The target was a thiamine biosynthesis protein from Propionibacterium freudenreichii, or possibly one domain of it. Its binding site spanned a largely nonpolar strand surface, neighboring loops and a pair of helical arginines.

Target sequence: MKVIINGEATQVDADTVAALVSQRTGRALAPDGTPADGGRLGLAVALNDEVVLRRNWHATPLTEGATIEIVTATQGG

Starting nanobody: QVQLQESGGGLVQAGGSLKLSCTASGLTSSIGMMGWFRQIARKKREFVASISIYSGSTNYLDSVKGRFIISRDDAKNTLYLQMNSLKPEDTAVYYCAAWAVLDGEDDYTIEKYWGQGTQVTVSS

Co-folded model of the target and the binder:
Amino acid sequence: MKVIINGEATQVDADTVAALVSQRTGRALAPDGTPADGGRLGLAVALNDEVVLRRNWHATPLTEGATIEIVTATQGG
Amino acid sequence: QVQLQESGGGLVQAGGSLKLSCTASGLTSSIGMMGWFRQIARKKREFVASISIYSGSTNYLDSVKGRFIISRDDAKNTLYLQMNSLKPEDTAVYYCAAWAVLDGEDDYTIEKYWGQGTQVTVSS
């Protein structure tokens, strides 16, 4: 399926936001979107200009041509 | 809360250039990404460009790639859009956007903020 990630057209083999995040980070995710190996991902996701909360990543389908923003949390404020 | 204020819009002939600015104020340390959108009357806002604050990675709408350059001055919390080789099709209200990343129940959440917009008009 072809999607747009942070403005870049990308062919992905993922059907949910959780699967996409897992593939891009290389980290297995629990059903609530937390990394199975511990720690925090340090990122947030929007799909078609709407935020997808981490707990909802697993249940949020991707569609052909979707626009996705993956935003890294800032270091220190 | 984050406040965004755009400037730099105006009237320009086709082939010309403009540089838009967007100054962020308020809780700016939470901003993880900034970008530009544009809106032609009675149409949806269209993504133009974005820049990730942490990594500096940039992204562009295909039709502006190579003509527009997004950049940021970290010290001033100011986002820029250098628009070159402007076409009448680029005529729109340009909005600055910021994505604030907040530590919430599900690790991180995003709040999206918009400026008031600045008009860019490209005459043929």

Numbering is sequential along each chain, not by an antibody scheme. All structures and binding outcomes were computed, not measured. Each mutant was built from and compared with the baseline, the best design up to that point.

## Mutant 1

Y108P replaced a CDR3 tyrosine that lay against target R40, G42, L43, A44 and A73. In a word, the prediction was worse, and by far. No reliable complex emerged, probably because proline could not cover that patch and constrained the loop.

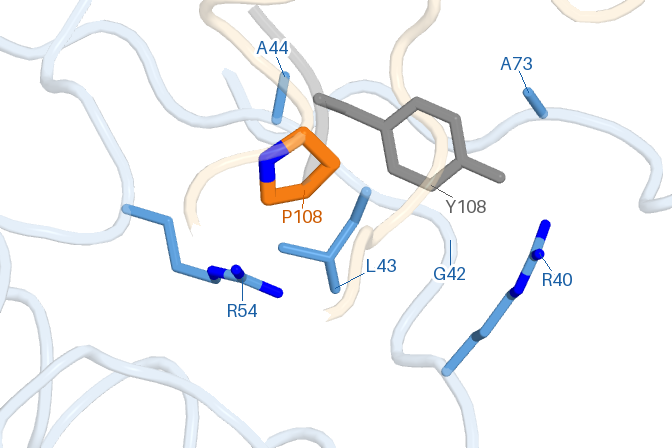
Y108P near target R40, A44 and A73, with the old side chain gray, the new one orange and target residues blue. The close-ups each come from a single predicted structure, whose polar contacts are dashed; the text counts only contacts that most of the models share.

## Mutant 2

D103W/D106Y/K112N removed CDR3 salt bridges to target R40, R55 and D49, respectively. The predicted call was much reduced binding. The nanobody could not be placed with confidence, perhaps reflecting the combined loss of charge pairing.

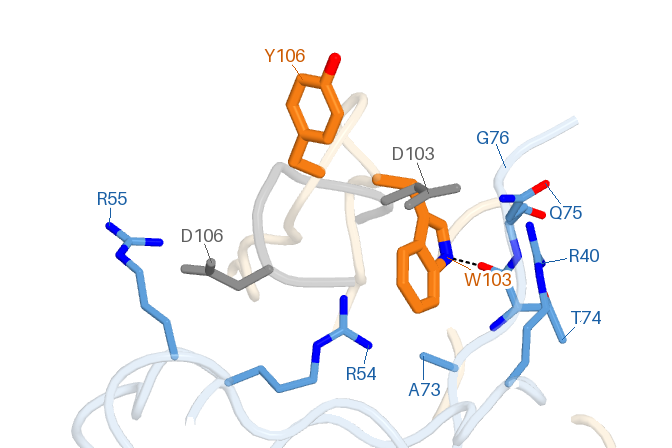
D103W and D106Y near target R40, R54 and R55.

## Mutant 3

D103N neutralized the partner of target R40. Calculations indicated that it was roughly neutral toward complex formation, and it was not kept. N103 had no stable contact, while binder V101 gained one with target A44. This salt bridge appeared dispensable.

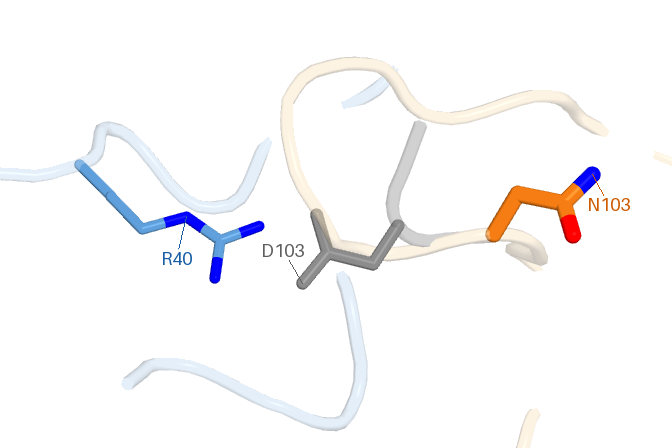
D103N beside target R40.

## Mutant 4

M33R/Y54L/D103E changed a CDR1 contact with target E69 and V71, a CDR2 contact with target T72, and the bridge to target R40. The expected effect on affinity was beneficial, making this the baseline. R33 rested against target N6, L54 grazed target T72 and A73, and E103 grazed target R40 and G77. These sparse contacts did not explain the gain.

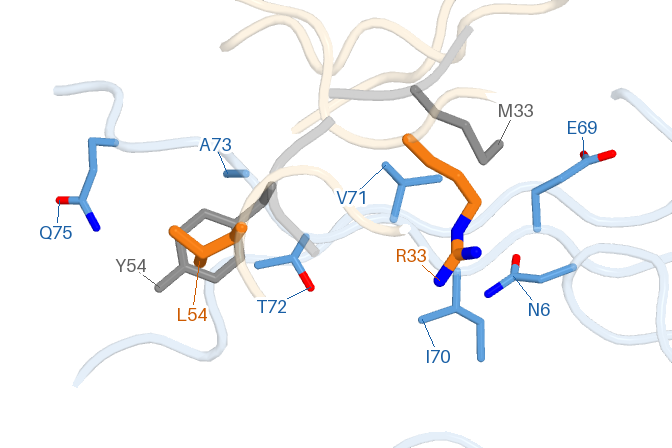
M33R and Y54L near target N6, E69, V71 and T72.

## Mutant 5

R33N/D106F/Y108I altered the residue against target N6, the aspartate holding target R54 and R55, and the tyrosine, now also hydrogen-bonded to target R40. Under these swaps, modelled binding was far worse. No dependable arrangement was found, and any of the three could have been responsible.

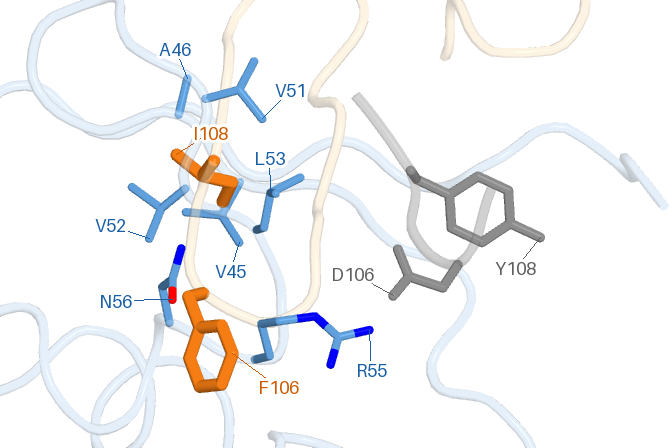
Y108I and D106F, overlaid on the baseline pose, near target V51, L53 and R55.

## Mutant 6

N59Y/Y108W enlarged the same tyrosine and a CDR2 asparagine that hydrogen-bonded to the backbone of target N6 and touched target E8. The one-word prediction was worse. Y59 kept only the E8 contact, W108 covered the same patch without bonding to R40, and binder T109 left target V51. Extra bulk apparently did not repay the lost hydrogen bonds.

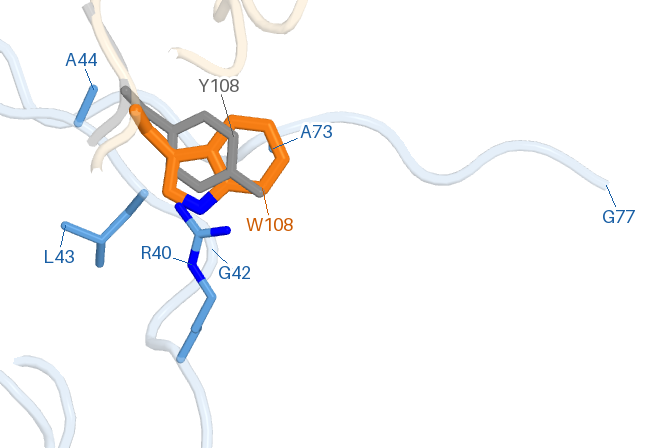
Y108W near target R40, G42, A44 and A73.

## Mutant 7

W99E/D106G replaced a CDR3 tryptophan lying on target E69 and V71, and the aspartate engaging target R54 and R55. The computed call was sharply reduced binding, without a trustworthy complex. Glutamate may have repelled E69, and glycine may have loosened the loop.

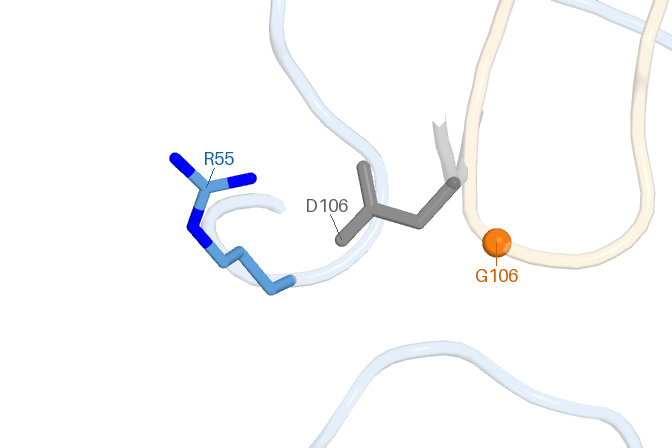
D106G beside target R55.

## Mutant 8

S52D/I53V changed two CDR2 residues with no consistent target contact. Calculations indicated that the pair favored complex formation, and it joined the baseline. D52 brushed target T72 and V53 brushed target T74, while binder Y108 stopped packing against target R40. A small repositioning of CDR2 may have helped, though such light contacts left the cause uncertain.

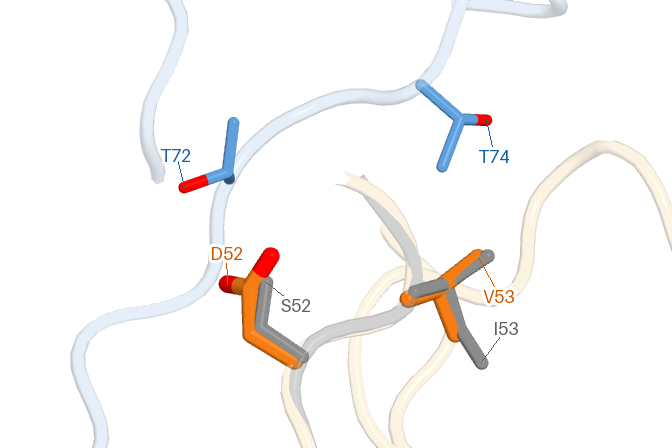
S52D and I53V near target T72 and T74.

## Mutant 9

G32E/D106E/Y108F altered a CDR1 glycine skimming target V71, T72 and T74, the residue whose backbone bonded to target R54, and the tyrosine bonded to target R40. The expected effect on affinity was severely detrimental, leaving no credible binding mode. Crowding at position 32, a longer acid or the missing hydroxyl could each have contributed.

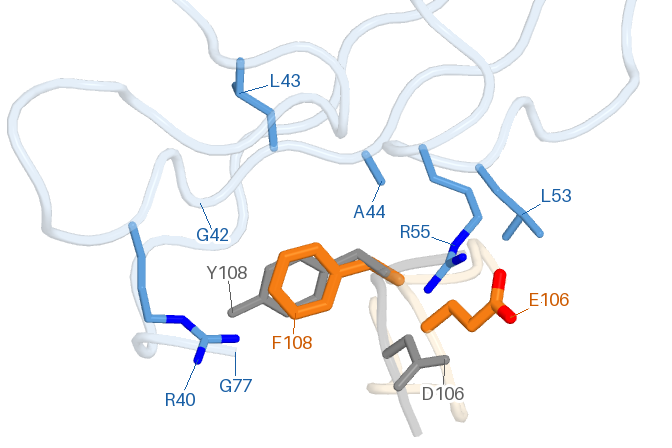
Y108F and D106E near target R40, A44 and R55.

## Mutant 10

S30F/V101K replaced a CDR1 serine grazing target T74 and a CDR3 valine seated on target V71 and A73. Under these swaps, predicted binding was much worse, and placement became unreliable. Lysine plausibly suited that nonpolar surface poorly, although the phenylalanine was not tested alone.

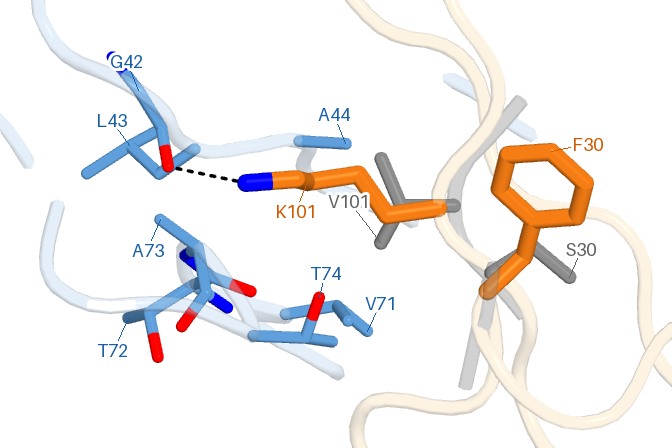
V101K and S30F near target V71, A73 and T74.

## Mutant 11

N59H changed only the asparagine contacting target E8 and the backbone of target N6. In a word, the modelled result was worse. H59 hydrogen-bonded to E8 but, like Y59 earlier, lost the backbone bond, suggesting that the compact amide fitted this loop better than a ring.

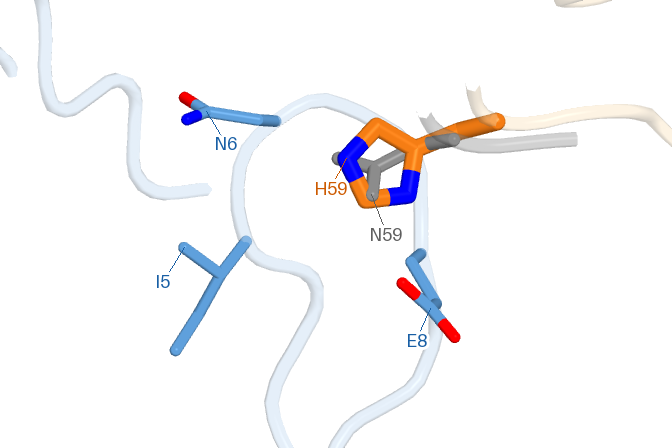
N59H near target I5, N6 and E8.

## Mutant 12

S30A/N59D/I110D changed the serine near target T74, the asparagine bonded to target N6, and a CDR3 isoleucine nestled against target A44, V45, A46 and V71. The predicted call was greatly reduced binding, with no well-defined complex. Burying aspartate on nonpolar strands was a likely cost, and D59 may also have repelled target E8.

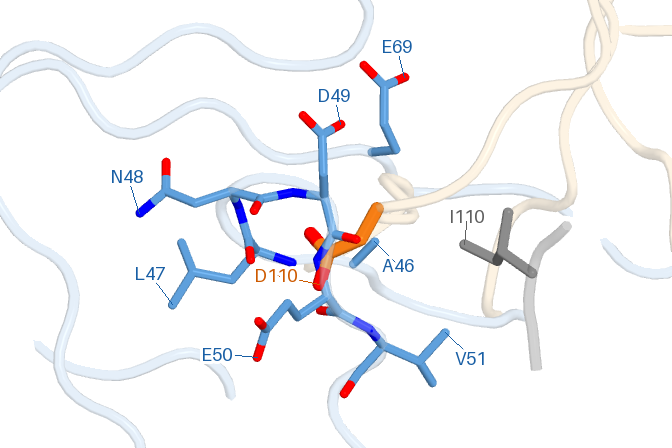
I110D, overlaid on the baseline pose, near target A46, D49 and V51.

## Mutant 13

R33Q/Y108F replaced the arginine against target N6 and the tyrosine bonded to target R40. Calculations indicated that it strongly disfavored complex formation, and no convincing arrangement remained. Phenylalanine kept the ring, so the loss pointed to the hydroxyl, the arginine or both.

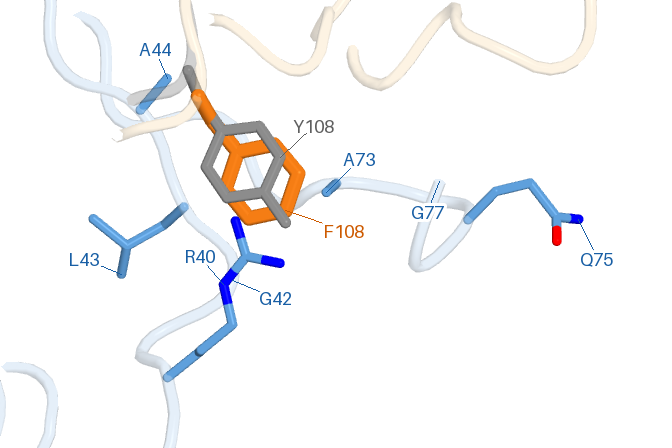
Y108F near target R40, G42, A44 and A73.

## Mutant 14

T109M lengthened a CDR3 threonine resting on target V51. The expected effect on affinity was detrimental. M109 lost that contact and only brushed target A44, suggesting that a short, branched side chain fitted better.

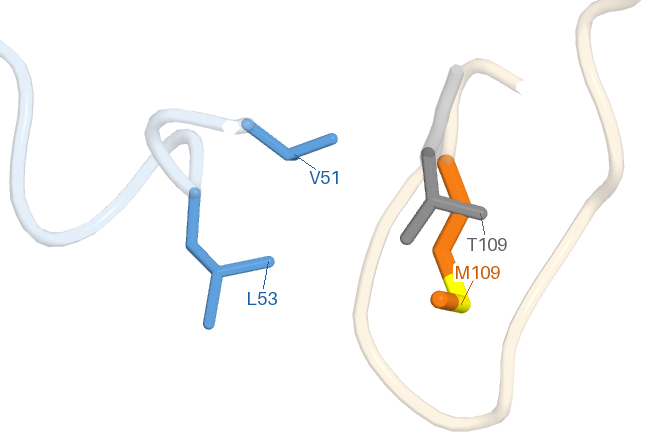
T109M near target V51 and L53.

## Mutant 15

S29T added a methyl group to a CDR1 residue whose backbone hydrogen-bonded to target T74. Under this swap, predicted binding was essentially unaffected, and the baseline stood. The bond persisted, presumably because it used the main chain, and binder F47 gained contact with target N6.

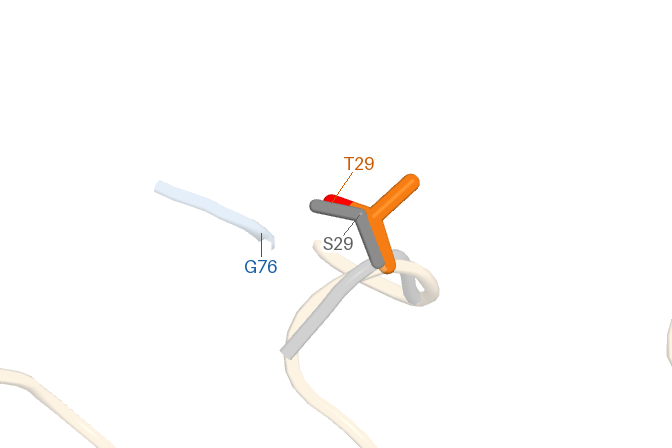
S29T beside target G76.

## Mutant 16

S29G/S50D/V101E changed the residue bonded to target T74, a CDR2 serine bonded to the backbone of target N6, and the valine on target V71 and A73. Summed up briefly, the prediction was far worse. No secure placement was obtained. As with V101K, charge on a nonpolar patch was a plausible but unisolated cause.

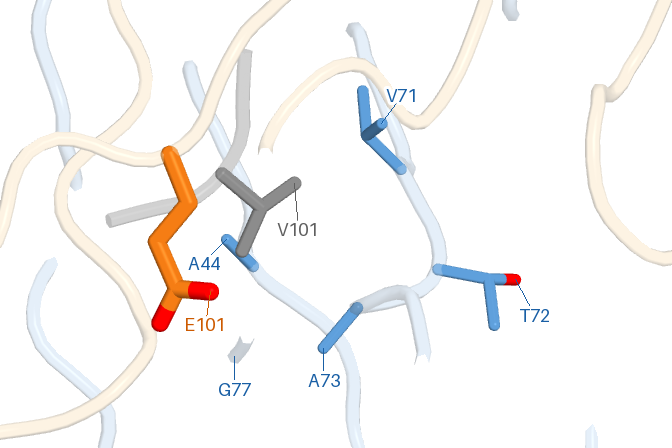
V101E, overlaid on the baseline pose, near target A44, V71 and A73.

## Mutant 17

G104Y put a ring on a CDR3 glycine that had no lasting target contact. The computed call was enhanced binding, and the swap entered the baseline. Y104 lay against target L53, probably burying nonpolar surface that glycine could not reach.

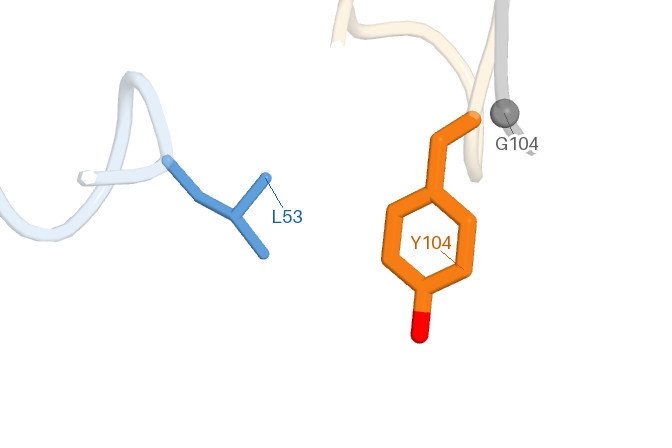
G104Y beside target L53.

## Mutant 18

G32Y/T109L/K112G replaced the glycine skimming target V71, T72 and T74, the threonine on target V51, and a lysine now only grazing target D49. Calculations indicated that it heavily disfavored complex formation, yielding no reliable structure. Added bulk at 32 or 109 may have crowded the interface.

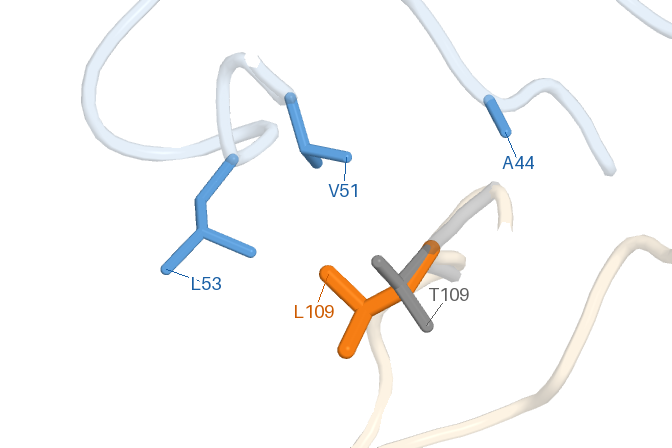
T109L near target A44, V51 and L53.

## Mutant 19

S29D/G32P altered the serine bonded to target T74 and the same CDR1 glycine. The expected effect on affinity was detrimental. P32 settled against target V71 and T72, and binder K112 bridged to target D49 and E69. However, D29 lost its bond, binder S50 lost its bond to target N6, and binder L54 left target T74. A reshaped CDR1 may have pulled CDR2 away.

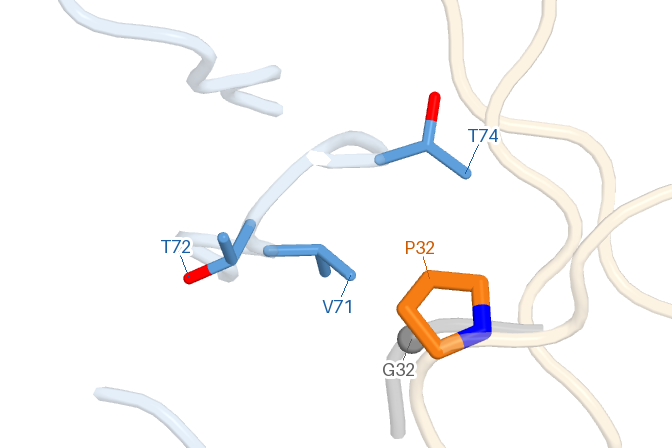
G32P near target V71, T72 and T74.

## Final design

The best design was mutant 17, carrying M33R/S52D/I53V/Y54L/D103E/G104Y. It was predicted to bind far better than the starting nanobody, with moderate confidence in the modelled interface.

Final sequence: QVQLQESGGGLVQAGGSLKLSCTASGLTSSIGRMGWFRQIARKKREFVASIDVLSGSTNYLDSVKGRFIISRDDAKNTLYLQMNSLKPEDTAVYYCAAWAVLEYEDDYTIEKYWGQGTQVTVSS

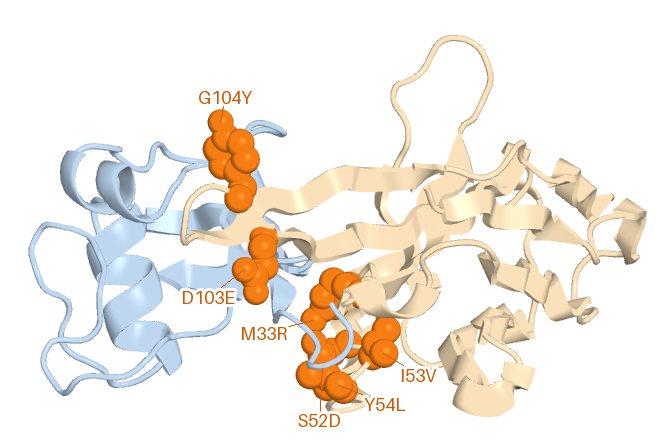
The final complex, with the target pale blue, the binder pale orange and side chains differing from the start as orange spheres.

The predictions favored a hydrophobic CDR3 core, with binder W99, V101, Y108 and I110 covering target G42 to V45, V71 and A73. At its edge, they favored short T109 against target V51 and aromatic Y104 against target L53. Compact polar side chains, binder N59 and S50, suited the backbone of target N6, with R33 alongside. Target R54 was held by the backbone of binder D106 and a salt bridge from D107, and target T74 by binder L54 and the backbone of S29. The bridge from position 103 to target R40 appeared unnecessary.

The predictions argued against proline at binder 108, a ring at 59 and a longer side chain at 109. Charges in the hydrophobic core and replacements of binder G32, R33 or D106 also fared poorly, although these were tested only alongside other swaps.